# Shaping a nanobody against a bacterial DUF4258 protein

The target is a bacterial DUF4258 domain-containing protein: MQNRHNNLPIMFSSHAKDSMRKRGADEGDIIKTIQQSQWQEAKEGRFEAKLDFPYNKDWNKKHYSTKQVNPVFVIEQGRVVVITVYVFYFN

The binder begins as this nanobody: DVQLVESGGGLVQPGGSLRLSCAASESISSILLVAWYRQGPGEQRELVAVITSRGETAYADSVKGRFTISRDNAKNMVYLLMSNLRPEDTAVYYCNRGRNPPWGQGTQVTVSS

Computed backbone of the complex, before any changes:
């Protein structure tokens, strides 16, 4: 299923990379969220998107069925720049 | 009324051009983002191009260099100029703002010889 690619130019700030590690989101999660979810306004002229992923794994020794990935980003010079990412785990 | 209405789709040969229009029922100068999405047969809807109220743009790699998004605040319009069209561009195209409104009916673009 690789015949159509809708890849935006997406960059990750160092703060975003730290947030990804701490909160359990990888680049693939964030890229999919930005490319396939409706963008919404966030604070301070930023944008955000959200996508729920099936998880069914442990996070910090507790089981969760769902992981929601919520990047916050801006557009600069034709690129999407991810400023931070929030991640929520729930059942 | 917060609707955006798509138009300008049609049947076009490979290599051809079309200009899609996104008409807003209210001033687009206060709309922080307008985006074009498309959904091809059996595919998920995907983002194609975006334009902000400040005029910043971003494009999906598959359309970069061929598609141009623009806005005309005086006419309350956002346009998607599509050039050098390919069969892979066949889809229903939707415009949407960044405040989670319902999707419109879209406009069909068919690229076929």
């Amino acid at each position: 299923m690789q015949n159509r690619h809708n890849n935006l130019p997406i960059m990750f700030s160092s703060h975003a990379k730290d947030s990804m590690r701490k909160r359990g989101a990888d680049e693939g999660d964030i890229i999919k969220t930005i490319q396939q979810s409706q963008w919404q306004e966030a604070k301070e002229g930023r944008f955000e998107a959200k996508l729920d992923f099936p998880y069914n794994k442990d996070w910090n020794k507790k089981h969760y069925s769902t992981k929601q990935v919520n990047p916050v980003f801006v557009i600069e010079q034709g690129r999407v720049v991810v400023i931070t990412v929030y991640v929520f785990y729930f059942n | 009324d917060v609707q955006l209405v798509e138009s300008g789709g049609g049947l076009v040969q490979p290599g051809g051009s079309l200009r899609l229009s996104c008409a807003a029922s209210e001033s687009i100068s206060s709309i922080l983002l307008v985006a074009w999405y498309r959904q091809g047969p059996g595919e998920q809807r995907e983002l194609v191009a975006v334009i902000t109220s400040r005029g910043e743009t971003a494009y999906a790699d598959s359309v970069k260099g061929r598609f141009t998004i623009s806005r005309d605040n005086a006419k309350n319009m956002v346009y998607l100029l599509m050039s050098n069209l390919r069969p892979e561009d066949t889809a229903v195209y939707y415009c949407n703002r960044g405040r989670n409104p319902p999707w419109g009916q879209g406009t069909q673009v068919t690229v076929s010889s």

The site centers on the target's loop residues Q38 and W39 and strand residues Q40, E41, F47 and I75, and extends to its N-terminal loop. Numbering runs sequentially along each chain, without an antibody scheme.

Of the nanobody's three variable loops, CDR1 sets L33 against target W39 and F47, CDR2 sets V50 against target W39 and I75, and CDR3 runs along target Q38, Q40 and E41. The framework also takes part: its L47 lies against target L8, Q35 and W39, and its Y37 hydrogen-bonds to the backbone of target W39.

Every structure and every verdict on binding here comes from a prediction, not a measurement. Each round makes substitutions in the template, the best design so far, and is judged against it.

## The loops around target W39

Round 1 makes V50F/N100Y, which is predicted to weaken binding. In the template, V50 touches target W39 and I75, and N100 touches target Q40. The variant cannot be placed reliably, so its contacts are unknown, and neither substitution can be blamed alone.

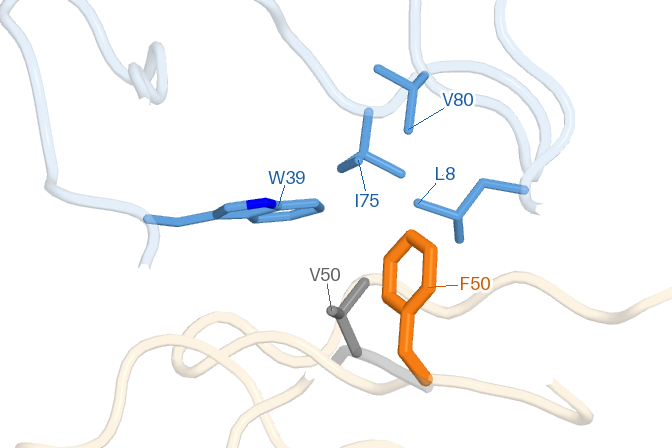
V50F near target L8, W39, I75 and V80, with the old side chain gray, the new one orange and target residues blue. These views use one predicted model apiece and draw its polar contacts as dashes; the text goes by what most predictions agree on, which may be fewer bonds.

In round 2, Y59Q is predicted to be tolerated. Tyrosine and glutamine both merely graze target N7, L8 and P9, which suggests that this side chain contributes little. Some hydrogen bonds disappear elsewhere without evident cost, and the template stays.

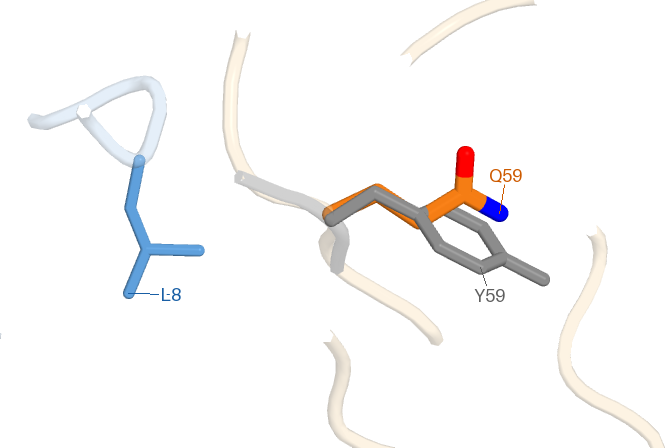
Y59Q beside target L8.

Round 3, L33P/G98D, is predicted to be severely damaging. L33 had covered target W39 and F47, while G98 made a backbone hydrogen bond with target E41. No dependable pose emerges. Proline may distort CDR1, and aspartate may be repelled by the target's glutamate, but the effects cannot be separated.

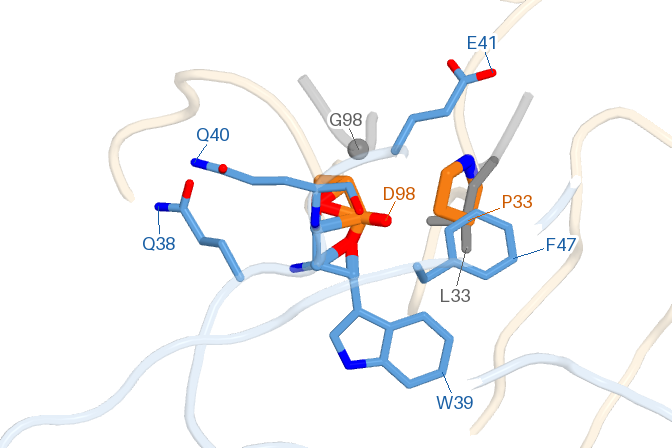
L33P/G98D with target Q38, W39, Q40, E41 and F47.

L33E/V50F, in round 4, is predicted to weaken binding greatly. Both original side chains rest on target W39, and the variant's placement is uncertain. Burying a charge on a nonpolar patch is generally costly, and the phenyl ring may be too large, so either could be responsible.

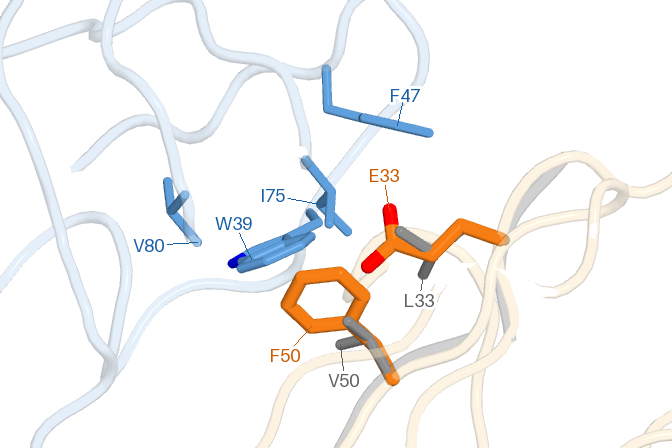
L33E/V50F laid onto the earlier design's pose, with target W39, F47, I75 and V80.

Round 5 brings L32F, and predicted binding hardly changes. Leucine touches only target E41, whereas phenylalanine also reaches target Q40 and F47. However, binder Y37 and G98 lose their hydrogen bonds to the target, so gains and losses may cancel. The substitution is not kept.

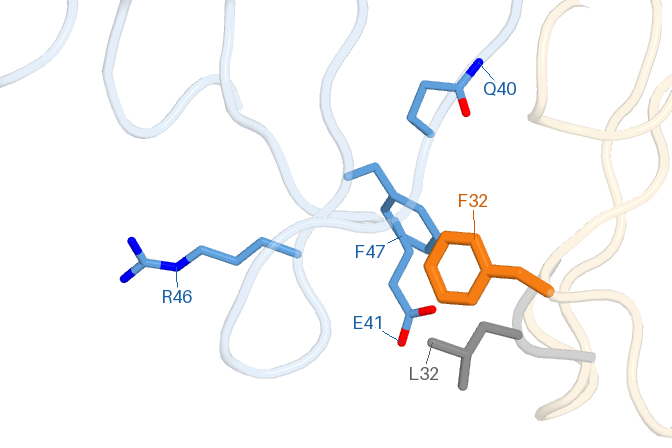
L32F among target Q40, E41, R46 and F47.

For V50R in round 6, the prediction is much weaker binding. Valine had fitted against target W39 and I75, and the arginine variant finds no convincing position. A long, charged side chain probably suits this hydrophobic spot in neither size nor polarity.

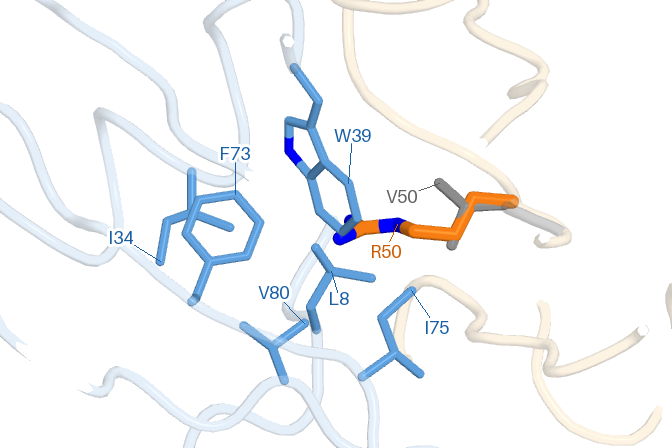
V50R superimposed on the earlier design's pose, near target L8, W39, F73 and I75.

Round 7 combines E56L/A58G and is predicted to be highly damaging. Both original residues only skim target I75, with A58 also near target G78. Such light contacts do not explain the loss, and the variant offers no reliable structure to inspect.

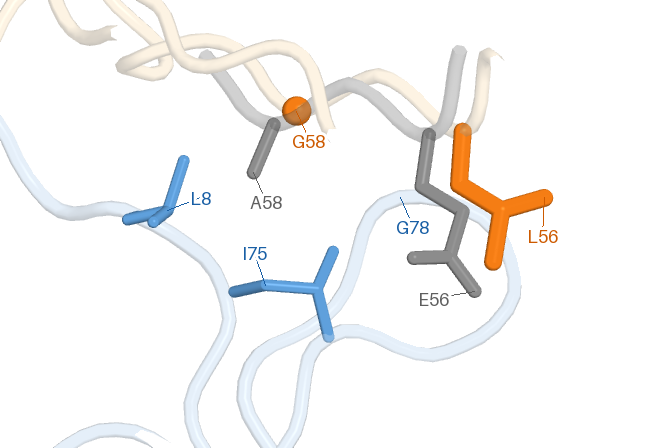
E56L/A58G with target L8, I75 and G78.

## CDR3 and the neighboring loops

In round 8, P101L is predicted to strengthen binding greatly, and it enters the template. Leucine keeps the backbone hydrogen bond to target Q38 and adds no packing of its own. Around it, binder N100 gains a backbone hydrogen bond to target Q38, binder Y37 switches from the backbone of target W39 to that of S37, and binder G98 loses its bond to target E41. Removing proline's rigid ring plausibly lets CDR3 settle differently.

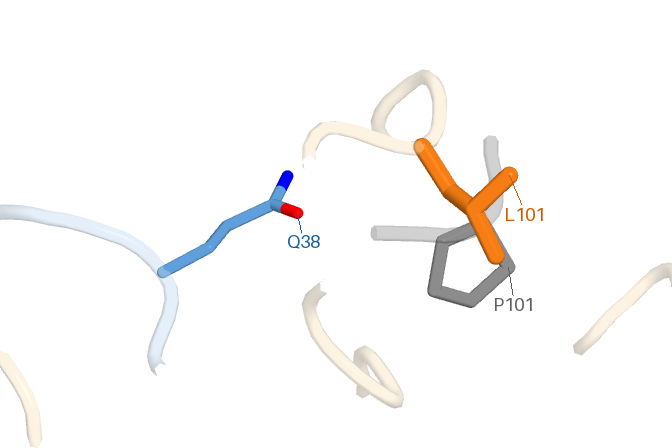
P101L beside target Q38.

G98V, in round 9, is predicted to weaken binding. Glycine had only brushed target Q38 and W39, while valine presses against target W39 and Q40. Yet framework Y37 and L47 lose their hydrogen bonds to target S37 and Q35, suggesting that the added bulk nudges the framework away.

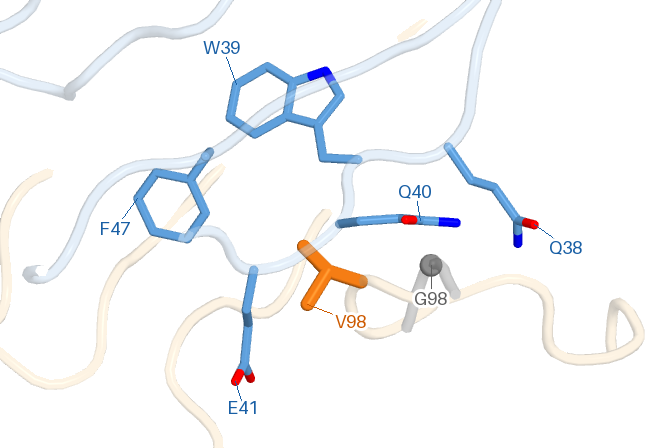
G98V facing target Q38, W39, Q40, E41 and F47.

Round 10 tries E56W, with a large predicted loss of binding. The glutamate has only marginal contact with target I75, and the tryptophan variant has no trustworthy pose. Both variants that put a hydrophobic residue here fare badly, though the contacts do not say why.

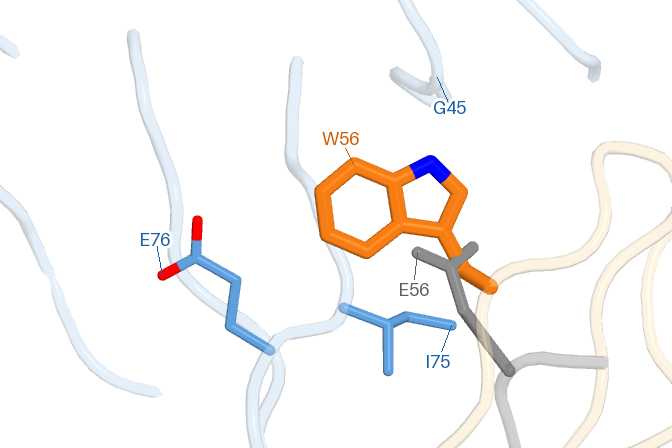
E56W near target G45, I75 and E76.

Round 11, L33V/V50L, is predicted to be strongly damaging. Position 33 keeps target W39 but no longer reaches F47, and position 50 trades target I75 for L8. Framework bonds to target S37 and Q35 also vanish. Both substitutions preserve hydrophobicity, so shape seems to matter as well.

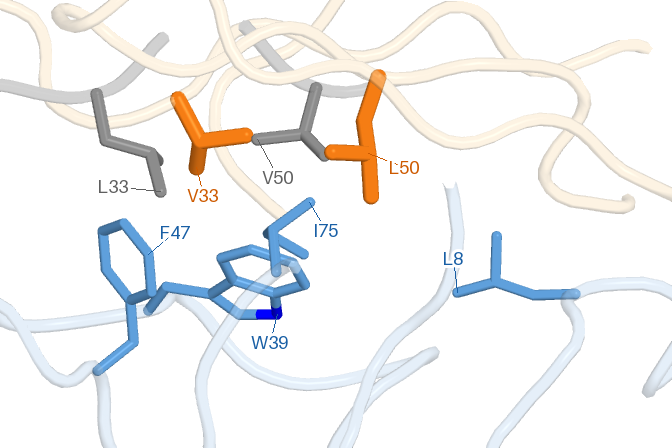
L33V/V50L with target L8, W39, F47 and I75.

Round 12 introduces G98L/L101Y, which is predicted to weaken binding. Unlike glycine, L98 spreads across target W39, Q40, E41 and F47, but Y101 gives up the backbone hydrogen bond to target Q38. Binder Y37 again loses target S37, as with G98V, although either substitution could contribute here.

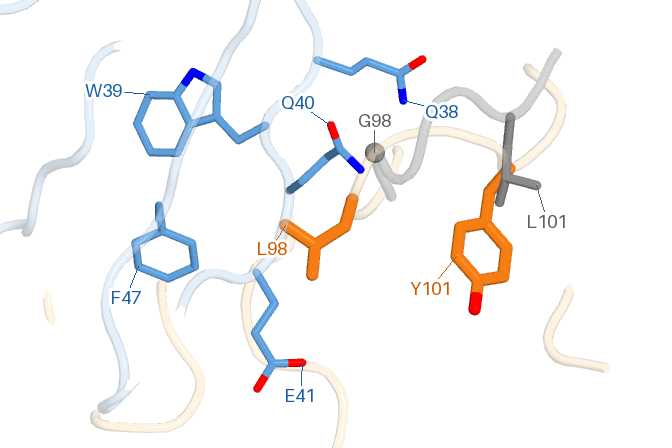
G98L/L101Y alongside target Q38, W39, Q40, E41 and F47.

With L33W/L101I in round 13, predicted binding falls sharply. W33 still meets target W39 and F47, and I101 keeps the backbone bond to target Q38. The losses lie elsewhere, in the hydrogen bonds from binder Y37 and N100 to target S37 and Q38. The bulky indole or the β-branched isoleucine may shift the fit.

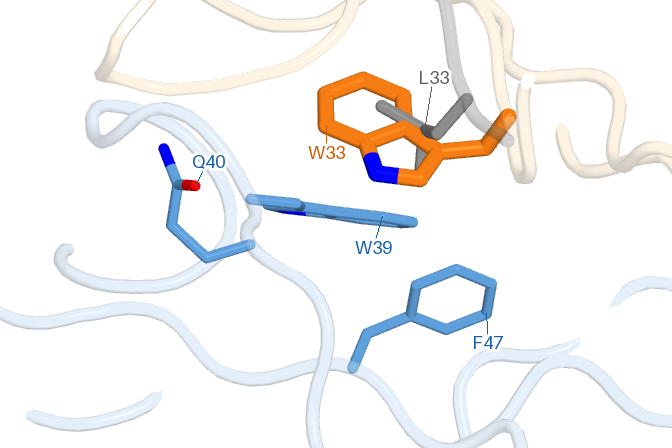
L33W against target W39, Q40 and F47.

L32G, in round 14, is predicted to be tolerated. Position 32 lets go of target E41, and binder R99 loses its salt bridge to that residue, but binder L33 and S53 pick up contacts with it. The neighbors appear to compensate. The template still carries only P101L.

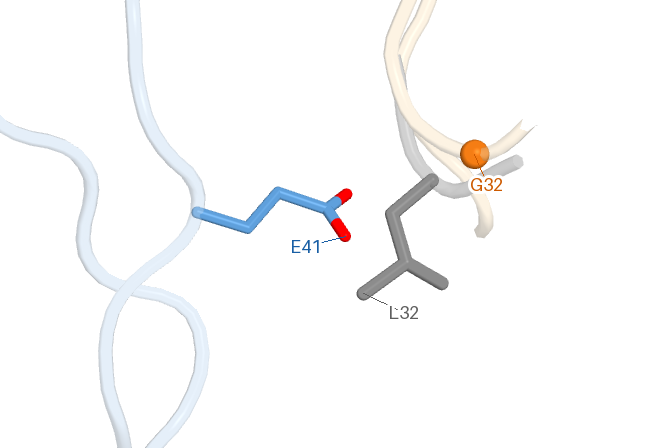
L32G beside target E41.

## CDR2 near target P9 and V80

Round 15 makes A58Y, predicted to be very damaging. Alanine scarcely reaches target L8 and G78, whereas tyrosine contacts target P9, W39, R79 and V80. Meanwhile, binder Y37, D61 and N100 lose hydrogen bonds across the interface, so the ring probably makes room for itself by displacing the nanobody.

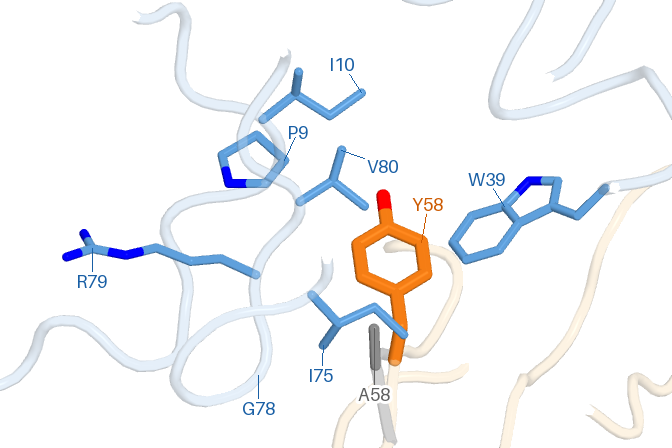
A58Y among target P9, W39, R79 and V80.

Round 16 makes A58V, predicted to be advantageous, and the template now carries A58V/P101L. Valine turns alanine's glancing contacts into packing against target P9, I75 and V80, with nothing lost elsewhere. It appears just large enough to fill a small hydrophobic recess.

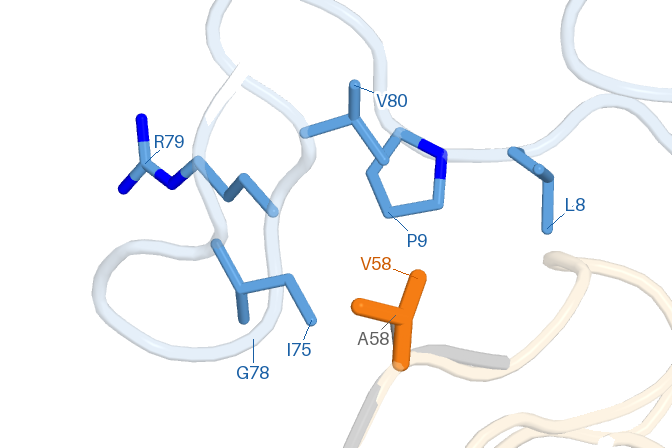
A58V among target L8, P9, I75 and V80.

## The edge from target Q38 to E41

In round 17, R99S is predicted to weaken binding. Arginine makes a backbone hydrogen bond to target Q40, while serine only grazes target Q38, W39 and Q40. The long side chain may help position the loop, and its positive charge should suit nearby target E41.

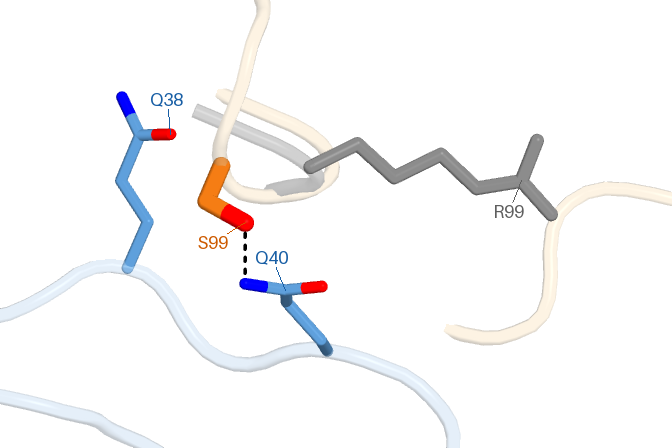
R99S with target Q38 and Q40.

N100Y is tested alone in round 18 and is predicted to be damaging. The backbone hydrogen bond moves from target Q38 to Q40, and tyrosine also leans on the latter. The original attachment may be worth more than these new contacts, and the template keeps asparagine.

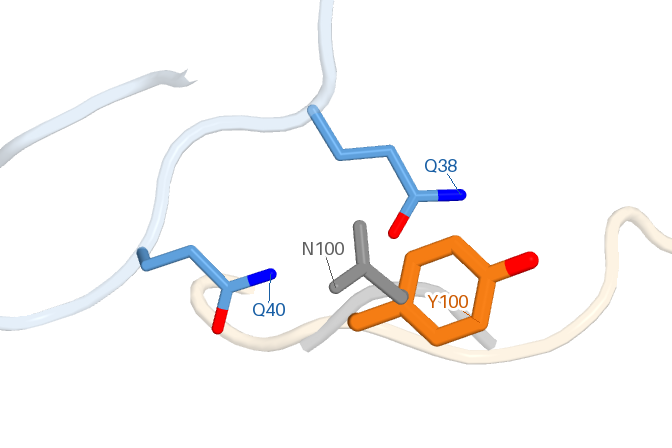
N100Y with target Q38 and Q40.

Round 19 pairs L32V/L101S, which is predicted to strengthen binding, and both are kept. V32 retains contact with target E41 and adds F47, while S101 preserves the backbone bond to target Q38. Binder E56 now rests on target I75, and binder N96 hydrogen-bonds to target Q38. Neither substitution can be credited separately.

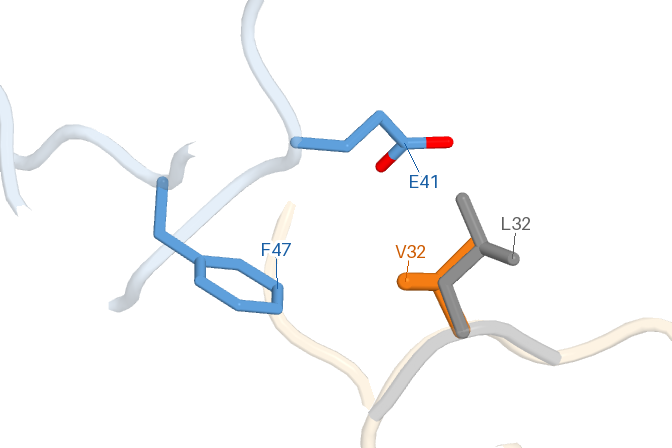
L32V beside target E41 and F47.

## The whole interface

The best design carries L32V/A58V/P101S: DVQLVESGGGLVQPGGSLRLSCAASESISSIVLVAWYRQGPGEQRELVAVITSRGETVYADSVKGRFTISRDNAKNMVYLLMSNLRPEDTAVYYCNRGRNSPWGQGTQVTVSS

It is predicted to bind far more strongly than the starting nanobody, and its interface is modelled with confidence.

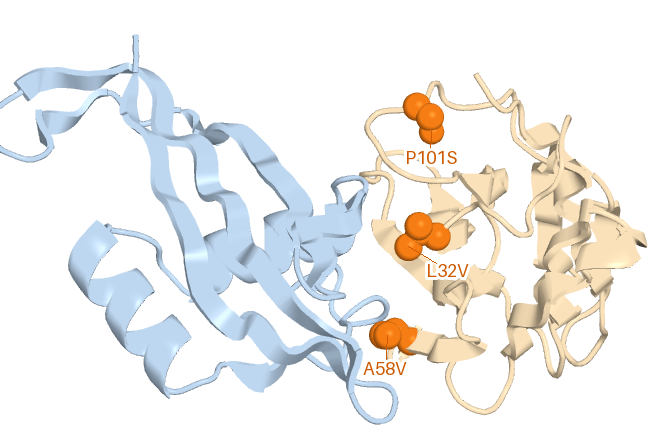
The final complex, with the target pale blue, the binder pale orange and side chains that differ from the start as orange spheres.

The predictions favor closely fitted aliphatic side chains on the target's hydrophobic surface: binder L33 on target W39 and F47, V50 on target W39, and V58 on target P9, I75 and V80. They disfavor arginine at binder position 50 and tyrosine at 58. Every variant replacing L33 fares much worse, although that position is never changed alone.

Along the target's polar edge, they favor a CDR3 with glycine at 98, arginine at 99, asparagine at 100, and leucine or serine in place of proline at 101, with the backbone hydrogen-bonded to target Q38. Binder position 32 accepts a range of sizes and 59 accepts glutamine, while E56 is best spared a large hydrophobic replacement.

Finally, the predictions favor preserving the framework's hold, with binder Y37, L47 and D61 bonded to target S37, Q35 and N7. Avoid bulk that gains local contacts at the expense of that hold, since such variants are repeatedly predicted to bind more weakly.